Target, a yippee-like protein from Eumetazoa: MGRIFLDHIGGSRLFSCAACDTILTNRSELISTRFTGATGRAFLFNRVVNLSYRYDVQDRVMLTGRHMVRDVSCKNCDAKLGWIYEFATEDNQRYKEGRVILERALVTESDGIDEHMGDD

Starting design, a 78-residue minibinder: SKKEDILKVLKEAGVTLEQVKKASGETVSEDEFLDSLVEKGEEGSYKVQVSDNTMLTVGAFDEDSPFDVEVERKRKSQ

Predicted complex (target, then binder):
Amino acid sequence: MGRIFLDHIGGSRLFSCAACDTILTNRSELISTRFTGATGRAFLFNRVVNLSYRYDVQDRVMLTGRHMVRDVSCKNCDAKLGWIYEFATEDNQRYKEGRVILERALVTESDGIDEHMGDD
Amino acid sequence: SKKEDILKVLKEAGVTLEQVKKASGETVSEDEFLDSLVEKGEEGSYKVQVSDNTMLTVGAFDEDSPFDVEVERKRKSQ
């Protein structure tokens, strides 16, 4: 079949698809670890590569307003990984638009050193 | 109040508290059920599958939403 063109993102602490090890993003793109998805904890990233965006839109009605999301899957193996925020009605929620949630259980972080910066 | 917040989101999403209660299998009064939703949401994240395409979640979701109510509805599978 045809070739799949995978993007490069760089960085030293990478997140990869747990099913096929395709590189998706890195630690410097991580915005928050305080999200919840279907498999538990989820991470919000500023930029993620090598995704397929599913067509169907899901509506989420929240106290903070309405959100529209689409599921995202690995471009290489089609495993479901999380969702992308397409739209948020409230100004204080718009920081999510265009940004991707990856569920912690569905990705693997590759780092050689688990070091915490100073004042945590 | 958190009860008012739950009712507001349910109303905006077109879901009744009775529908949620029935889906969760609870037989207590609606007032008692609403109290339990608040308590469970304050303890963590609590989910109820209201129907095949509708899910209610109460509790913490992210840094901006330490207590929130979410109704997620799939638009269509066609």
């Amino acid at each position: 079949m045809g070739r799949i063109f995978l993007d490069h993102i760089g960085g030293s602490r990478l997140f990869s698809c747990a099913a096929c090890d395709t590189i998706l993003t890195n630690r410097s793109e991580l915005i928050s670890t305080r999200f919840t998805g279907a498999t538990g904890r989820a991470f919000l990233f500023n930029r993620v590569v090598n995704l397929s965006y599913r067509y169907d839109v899901q509506d989420r009605v929240m106290l903070t307003g309405r959100h529209m999301v689409r599921d995202v899957s690995c471009k290489n193996c089609d495993a479901k990984l999380g969702w992308i925020y397409e739209f948020a009605t409230e100004d204080n929620q718009r920081y999510k638009e265009g940004r991707v949630i990856l569920e912690r259980a569905l990705v693997t972080e590759s780092d050689g050193i688990d070091e915490h910066m100073g004042d945590d | 109040s958190k009860k008012e917040d739950i009712l507001k989101v349910l109303k905006e999403a077109g879901v009744t508290l009775e529908q949620v209660k029935k889906a969760s299998g609870e037989t207590v009064s609606e007032d008692e059920f609403l109290d339990s939703l608040v308590e469970k949401g304050e303890e963590g994240s609590y989910k109820v599958q209201v129907s095949d395409n509708t899910m209610l979640t109460v509790g913490a979701f992210d840094e901006d939403s330490p207590f929130d109510v979410e109704v997620e509805r799939k638009r269509k599978s066609q």

The site centered on the target strand from Val57 to Val61 and the following loop with Met62 and Leu63. The binder's third strand paired with it through the backbones of Val71, Arg73 and Arg75, while Val9 and Ala13 of the first helix rested against target Val61. A binder loop reached a second patch around target Arg34. All structures and effects on binding here are computed, and none was tested experimentally. Each trial was compared with the best design so far, the parent sequence.

The first trial put phenylalanine in place of Ala13, tyrosine in place of Ser45 and Asp68, and leucine in place of Val69. The predicted effect was strongly destabilizing. No reliable pose emerged; every swap added bulk, possibly too much near target Val61 and Leu63.

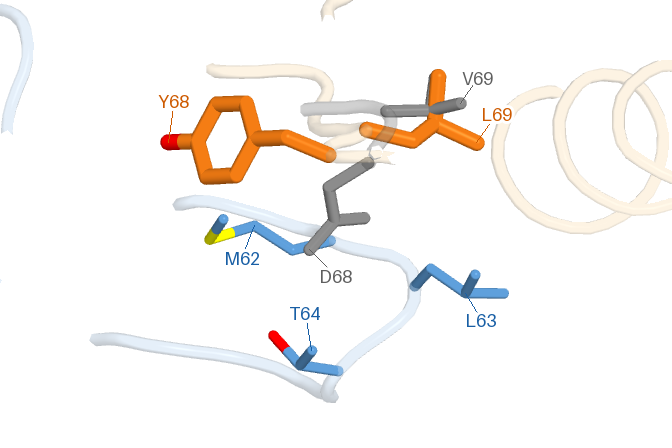
Tyr68 and Leu69, laid onto the parent's pose near target Met62, Leu63 and Thr64, with old side chains gray, new ones orange and target residues blue. Only one of the repeated predictions is pictured each time, with dashes for its possible hydrogen bonds; the discussion ignores those that don't recur across predictions.

With proline in place of Glu12 and aspartate in place of Glu70, the next variant performed worse in the model. Asp70 formed a salt bridge with target Arg60, but Pro12 lost glutamate's salt bridge and hydrogen bond to target Arg66. Proline also tends to disrupt helices.

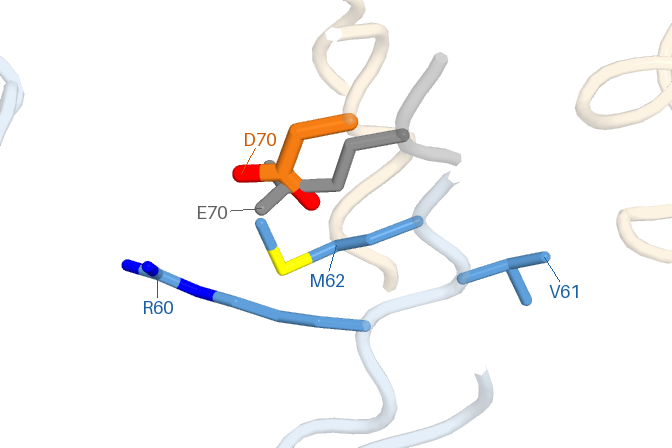
Aspartate in place of Glu70, with target Arg60, Val61 and Met62.

Arginine in place of Lys8 and Glu70, serine in place of Val9 and leucine in place of Arg73 were predicted to strongly disfavor complex formation. The binder had no dependable placement. Val9 had touched target Val61, Met62 and Leu63, a greasy surface that serine probably suited poorly.

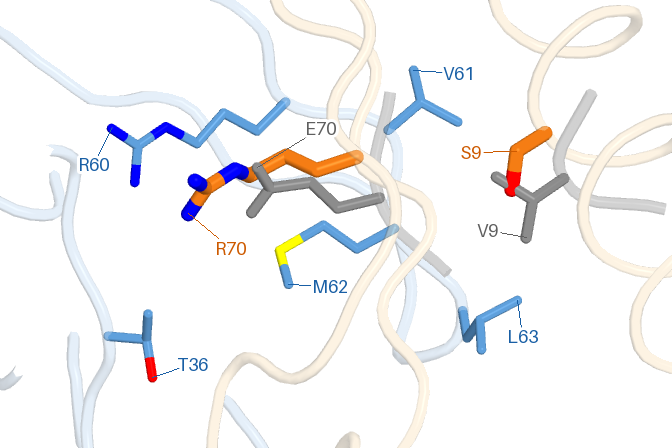
Arg70 and Ser9, with target Thr36 and Arg60 through Leu63.

Leucine in place of Phe67 and glutamine in place of Glu72 gave a weaker predicted binder. Position 67 still only grazed target Leu63. Gln72 stayed against target Arg60 but gave up the salt bridge and its contact with target Gln58.

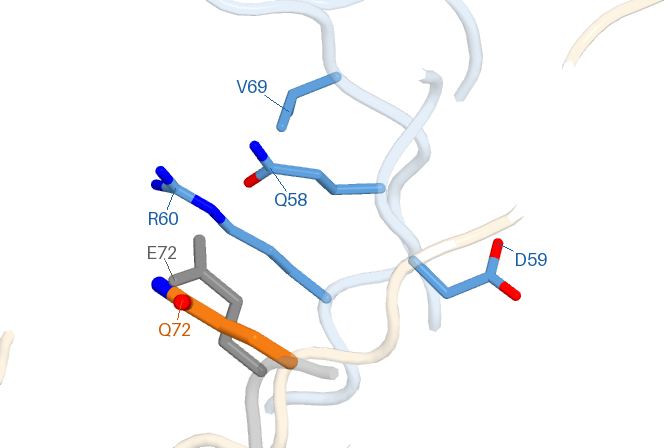
Glutamine in place of Glu72, with target Gln58, Asp59 and Arg60.

With alanine in place of Val9, arginine in place of Phe61, threonine in place of Glu72 and methionine in place of Arg75, expected affinity fell. Ala9 scarcely reached the hydrophobic patch, and the salt bridges to target Arg60 and Asp59 disappeared. New contacts, including Met75 against target Met68 and a backbone bond from Arg61 to target Thr36, apparently did not compensate.

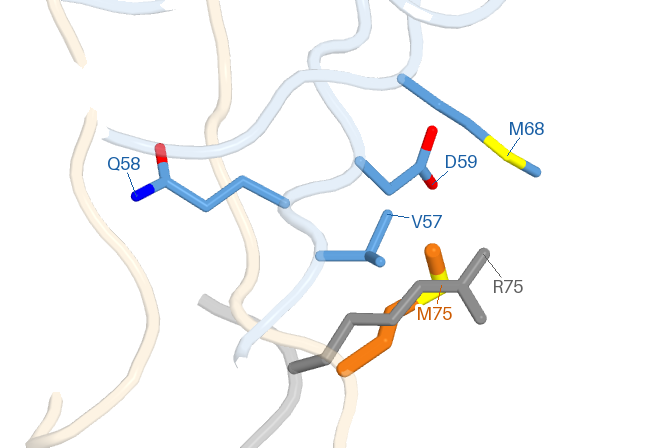
Methionine in place of Arg75, with target Val57, Asp59 and Met68.

The sixth trial combined threonine in place of Val9 and Val71, tryptophan in place of Phe61 and methionine in place of Gln78. It was computed to be severely destabilizing. Without a credible pose the cause stayed open, though both threonines brought hydroxyl groups to positions beside the nonpolar target Val61.

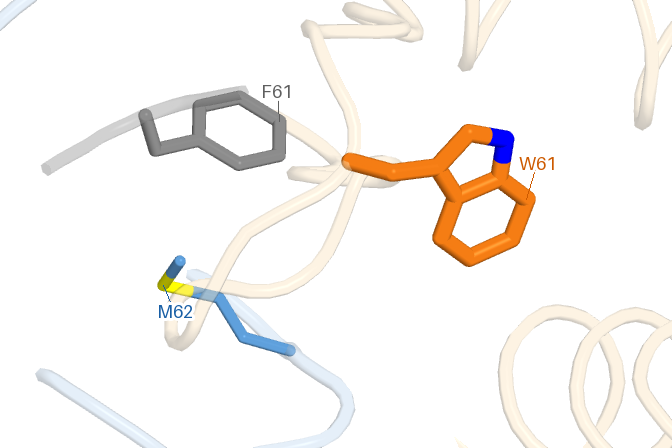
Tryptophan in place of Phe61, laid onto the parent's pose near target Met62.

A variant with alanine in place of Val9 and Glu63, glutamine in place of Phe61 and asparagine in place of Glu70 performed far worse in the prediction. Its position was uncertain. The swaps trimmed hydrophobic surface facing target Met62 and removed the acid that had paired with target Arg34.

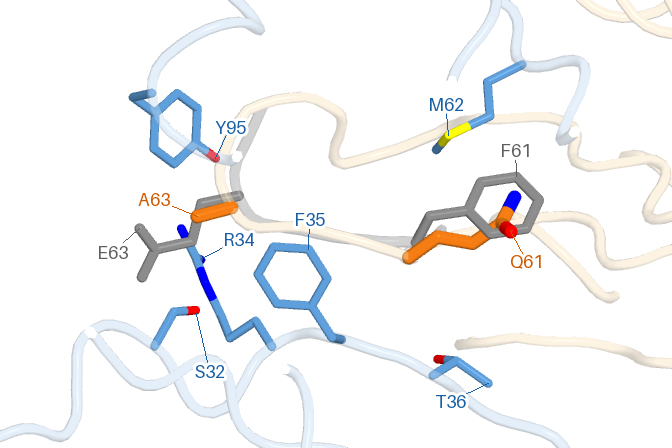
Gln61 and Ala63, with target Arg34, Phe35, Thr36 and Met62.

Asparagine in place of Asp5, leucine in place of Ala13, phenylalanine in place of Glu72 and glutamate in place of Arg75 appeared in the model to weigh heavily against the complex. No pose could be trusted. Glu75 would have faced the like charge of target Asp59, and Leu13 may have crowded target Val61.

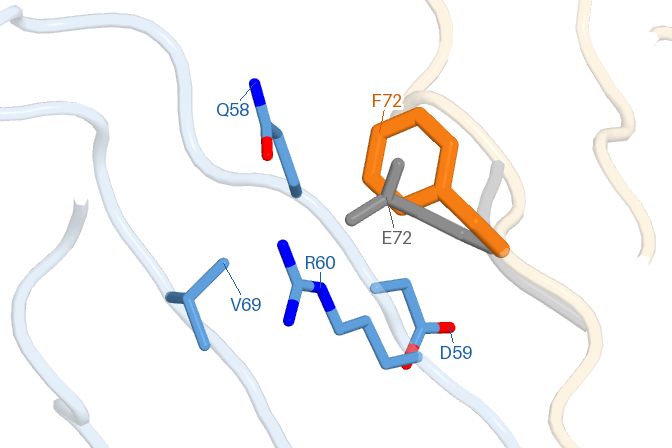
Phenylalanine in place of Glu72, with target Gln58, Asp59 and Arg60.

Phenylalanine in place of Val9 and lysine in place of Glu72 made a much weaker predicted binder. The model settled on no clear arrangement. The ring may have overfilled valine's space, while lysine brought positive charge toward target Arg60.

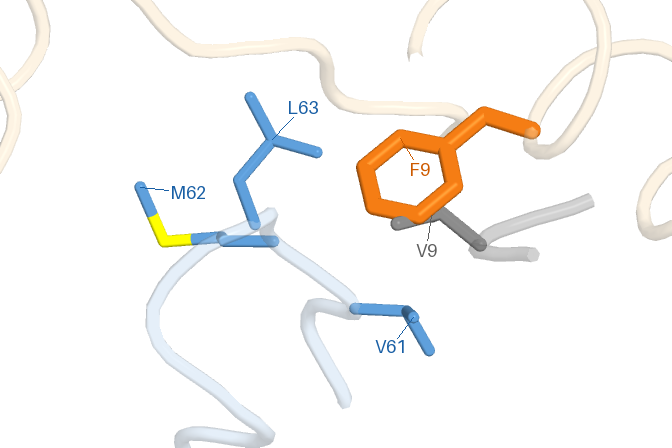
Phenylalanine in place of Val9, with target Val61, Met62 and Leu63.

With lysine in place of both Ala13 and Glu63, predicted affinity dropped sharply. Docking was again uncertain. One lysine set a long, charged chain against target Val61, and the other plausibly turned attraction to target Arg34 into repulsion.

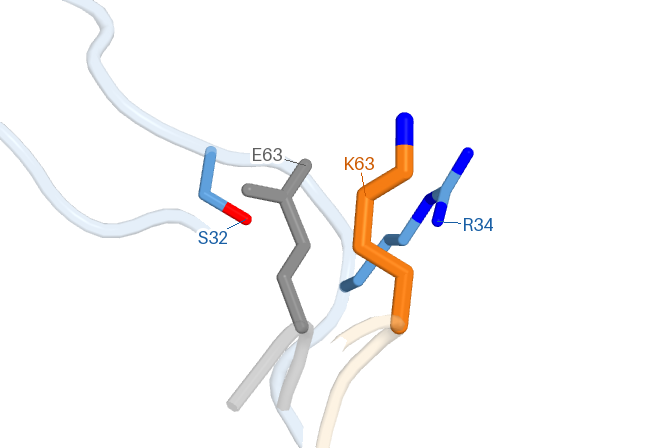
Lysine in place of Glu63, laid onto the parent's pose near target Ser32 and Arg34.

Tryptophan in place of Glu63 and tyrosine in place of Arg75 were about neutral for modeled binding, and the parent was retained. The salt bridges to target Arg34 and Asp59 vanished, but Tyr75 kept the backbone bond to target Val57, and binder Asp62 paired with target Arg41. Neither lost bridge seemed indispensable.

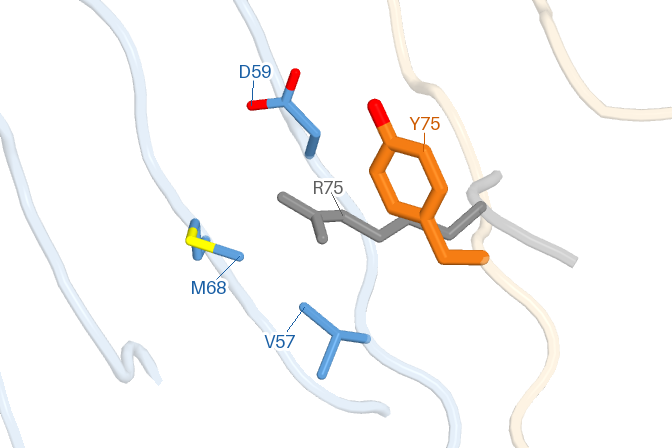
Tyrosine in place of Arg75, with target Val57, Asp59 and Met68.

The twelfth trial placed threonine in place of Glu72, arginine in place of Lys74 and tyrosine in place of Arg75. This variant was predicted to perform better and became the parent sequence. Lys74 had touched only target Gln58, whereas Arg74 also reached target Asp56 and formed a salt bridge with target Asp71. Thr72 and Tyr75 surrendered their bridges but stayed in contact. Arginine's reach was a plausible source of the gain, though it was never tried alone.

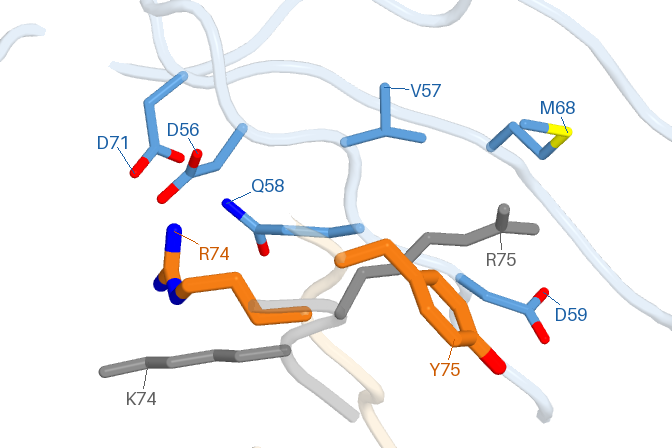
Tyr75 and Arg74, with target Asp56 through Asp59, Met68 and Asp71.

Arginine in place of Glu70, tyrosine in place of Arg74 and phenylalanine in place of Lys76 were computed to greatly disfavor association. Arg70 sat close to the like charge of target Arg60, and Tyr74 lost the bridge to target Asp71. Phe76 met target Val57, evidently too little to offset these changes.

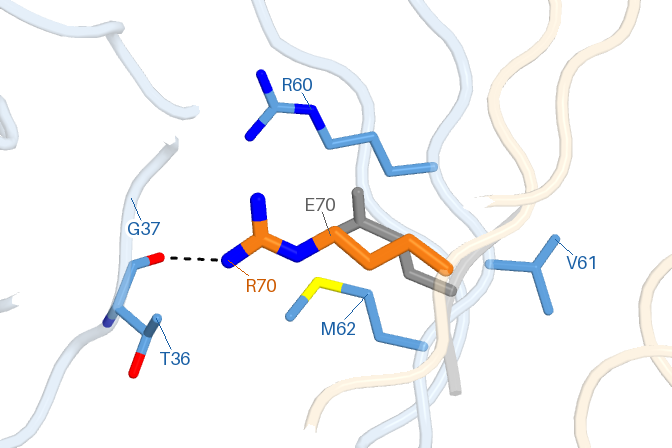
Arginine in place of Glu70, with target Thr36, Arg60 and Met62.

Isoleucine in place of Ser45, alanine in place of Ser51 and Glu70, and tyrosine in place of Phe61 gave a stronger predicted binder, and all were carried forward. Ile45 gained contact with target Thr36. Phe61 had by then merely leaned on that threonine; Tyr61 hydrogen-bonded to it through the backbone and also lay against target Arg34 and Phe35. Ala51 made no lasting contact and Ala70 withdrew from target Arg60, so the gain probably arose at the second patch.

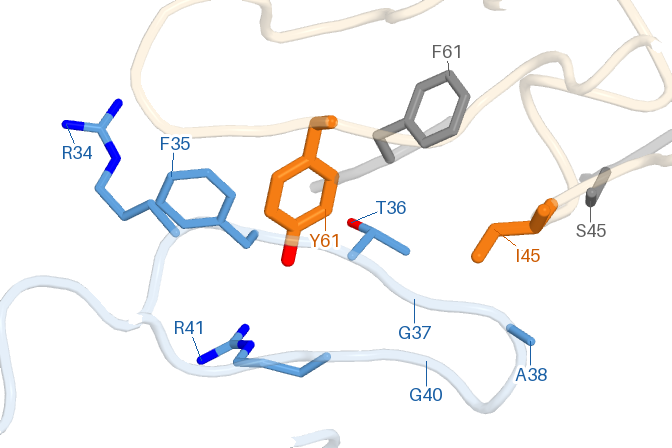
Tyr61 and Ile45, with target Arg34 through Ala38.

With tryptophan in place of Tyr61, aspartate in place of Glu63 and tyrosine in place of Asp68, expected affinity declined steeply. Tyr68 met target Thr36 and Met62, but Trp61 shifted to target Thr39 and Gly40, abandoning the bonds to Thr36. Asp63 lost glutamate's hold on target Ser32, Arg34 and Phe35, and binder Asp64 let go of target Gln93. The loop seemed to have slipped as a whole.

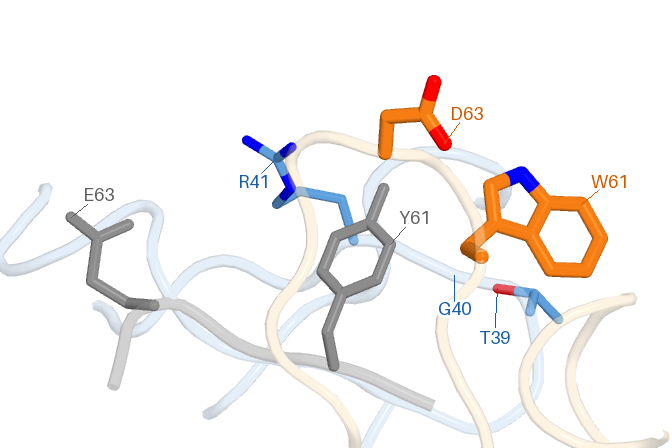
Trp61 and Asp63, with the parent laid onto the new pose near target Thr39, Gly40 and Arg41.

Glycine in place of Ala60 and leucine in place of Asp68 were predicted to be stabilizing, and both entered the parent sequence. Each only brushed the target, so direct contacts did not explain the result. Elsewhere, binder Lys8 and Val9 settled against target Leu63 and Met62, respectively, and Asp64 took over from Asp62 in pairing with target Lys96.

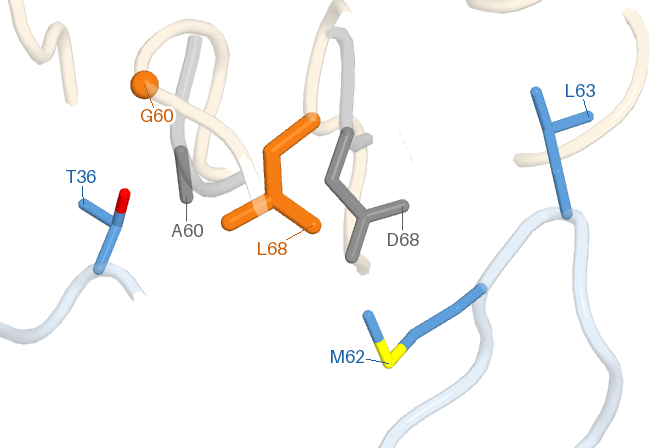
Leu68 and Gly60, with target Thr36, Met62 and Leu63.

A variant with leucine in place of Glu12, arginine in place of Asp62 and valine in place of Leu68 performed worse in the calculation. Leu12 lost the hydrogen bond to target Arg66, and Arg62 left target Phe35. Although Val68 reached target Thr36, Ile45 lost its contact there and Tyr61 its backbone pairing.

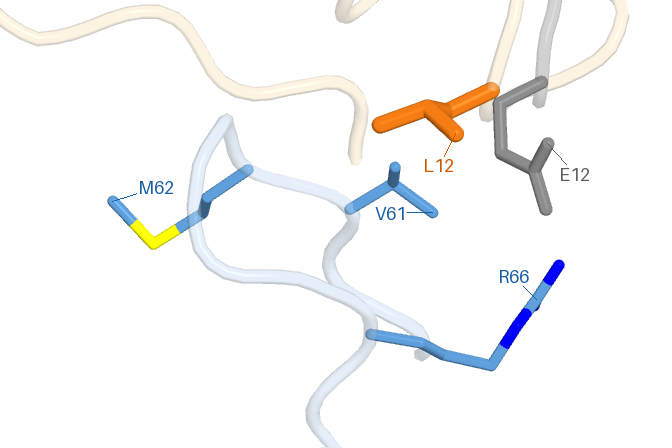
Leucine in place of Glu12, with target Val61, Met62 and Arg66.

Tryptophan in place of Ala13 and methionine in place of Ser77 were predicted to disfavor the complex markedly. Met77 touched target Tyr55 as serine had. Trp13 spread across target Asp59 and Val61, while binder Val9 lost contact with Val61, suggesting that the large ring wedged the helix away.

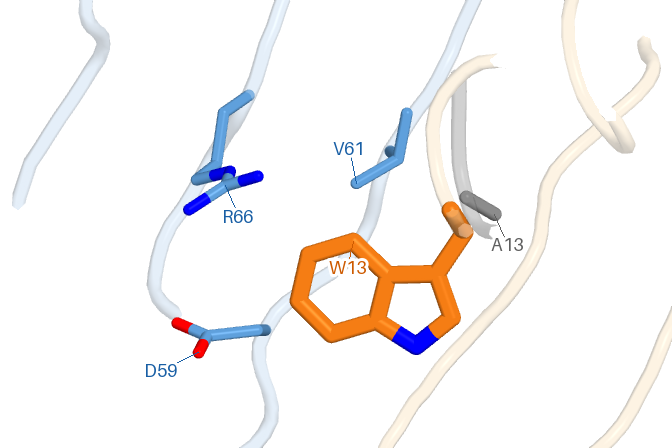
Tryptophan in place of Ala13, with target Asp59, Val61 and Arg66.

The best design came from the sixteenth trial and had far better predicted binding than the start, with a confidently modeled interface: SKKEDILKVLKEAGVTLEQVKKASGETVSEDEFLDSLVEKGEEGIYKVQVADNTMLTVGGYDEDSPFLVAVTRRYKSQ

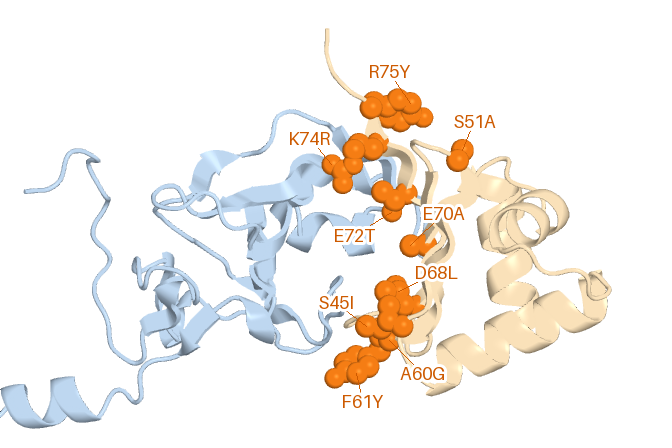
The final complex, with the target pale blue, the binder pale orange and side chains that differ from the start as orange spheres.

For this target, the predictions favored a strand pairing through binder positions 71, 73 and 75, backed by a closely fitting helix. That helix did best with valine at 9, alanine at 13 and glutamate at 12, facing target Val61 through Leu63 and Arg66. Along the strand, the favored combination was a small residue at 70, threonine at 72, arginine at 74 reaching target Asp71, and tyrosine at 75. At the second patch, it was Ile45 and Tyr61 at target Thr36, Glu63 along target Ser32 to Phe35, and Asp64 near target Gln93 and Lys96, with Gly60 and Leu68 alongside.

The predictions argued against enlarging position 13, replacing Val9 or Glu12, putting tryptophan at 61, and placing positive charge at 70 or 72 beside target Arg60. Because swaps always came in groups, these preferences remain inferences about the individual positions.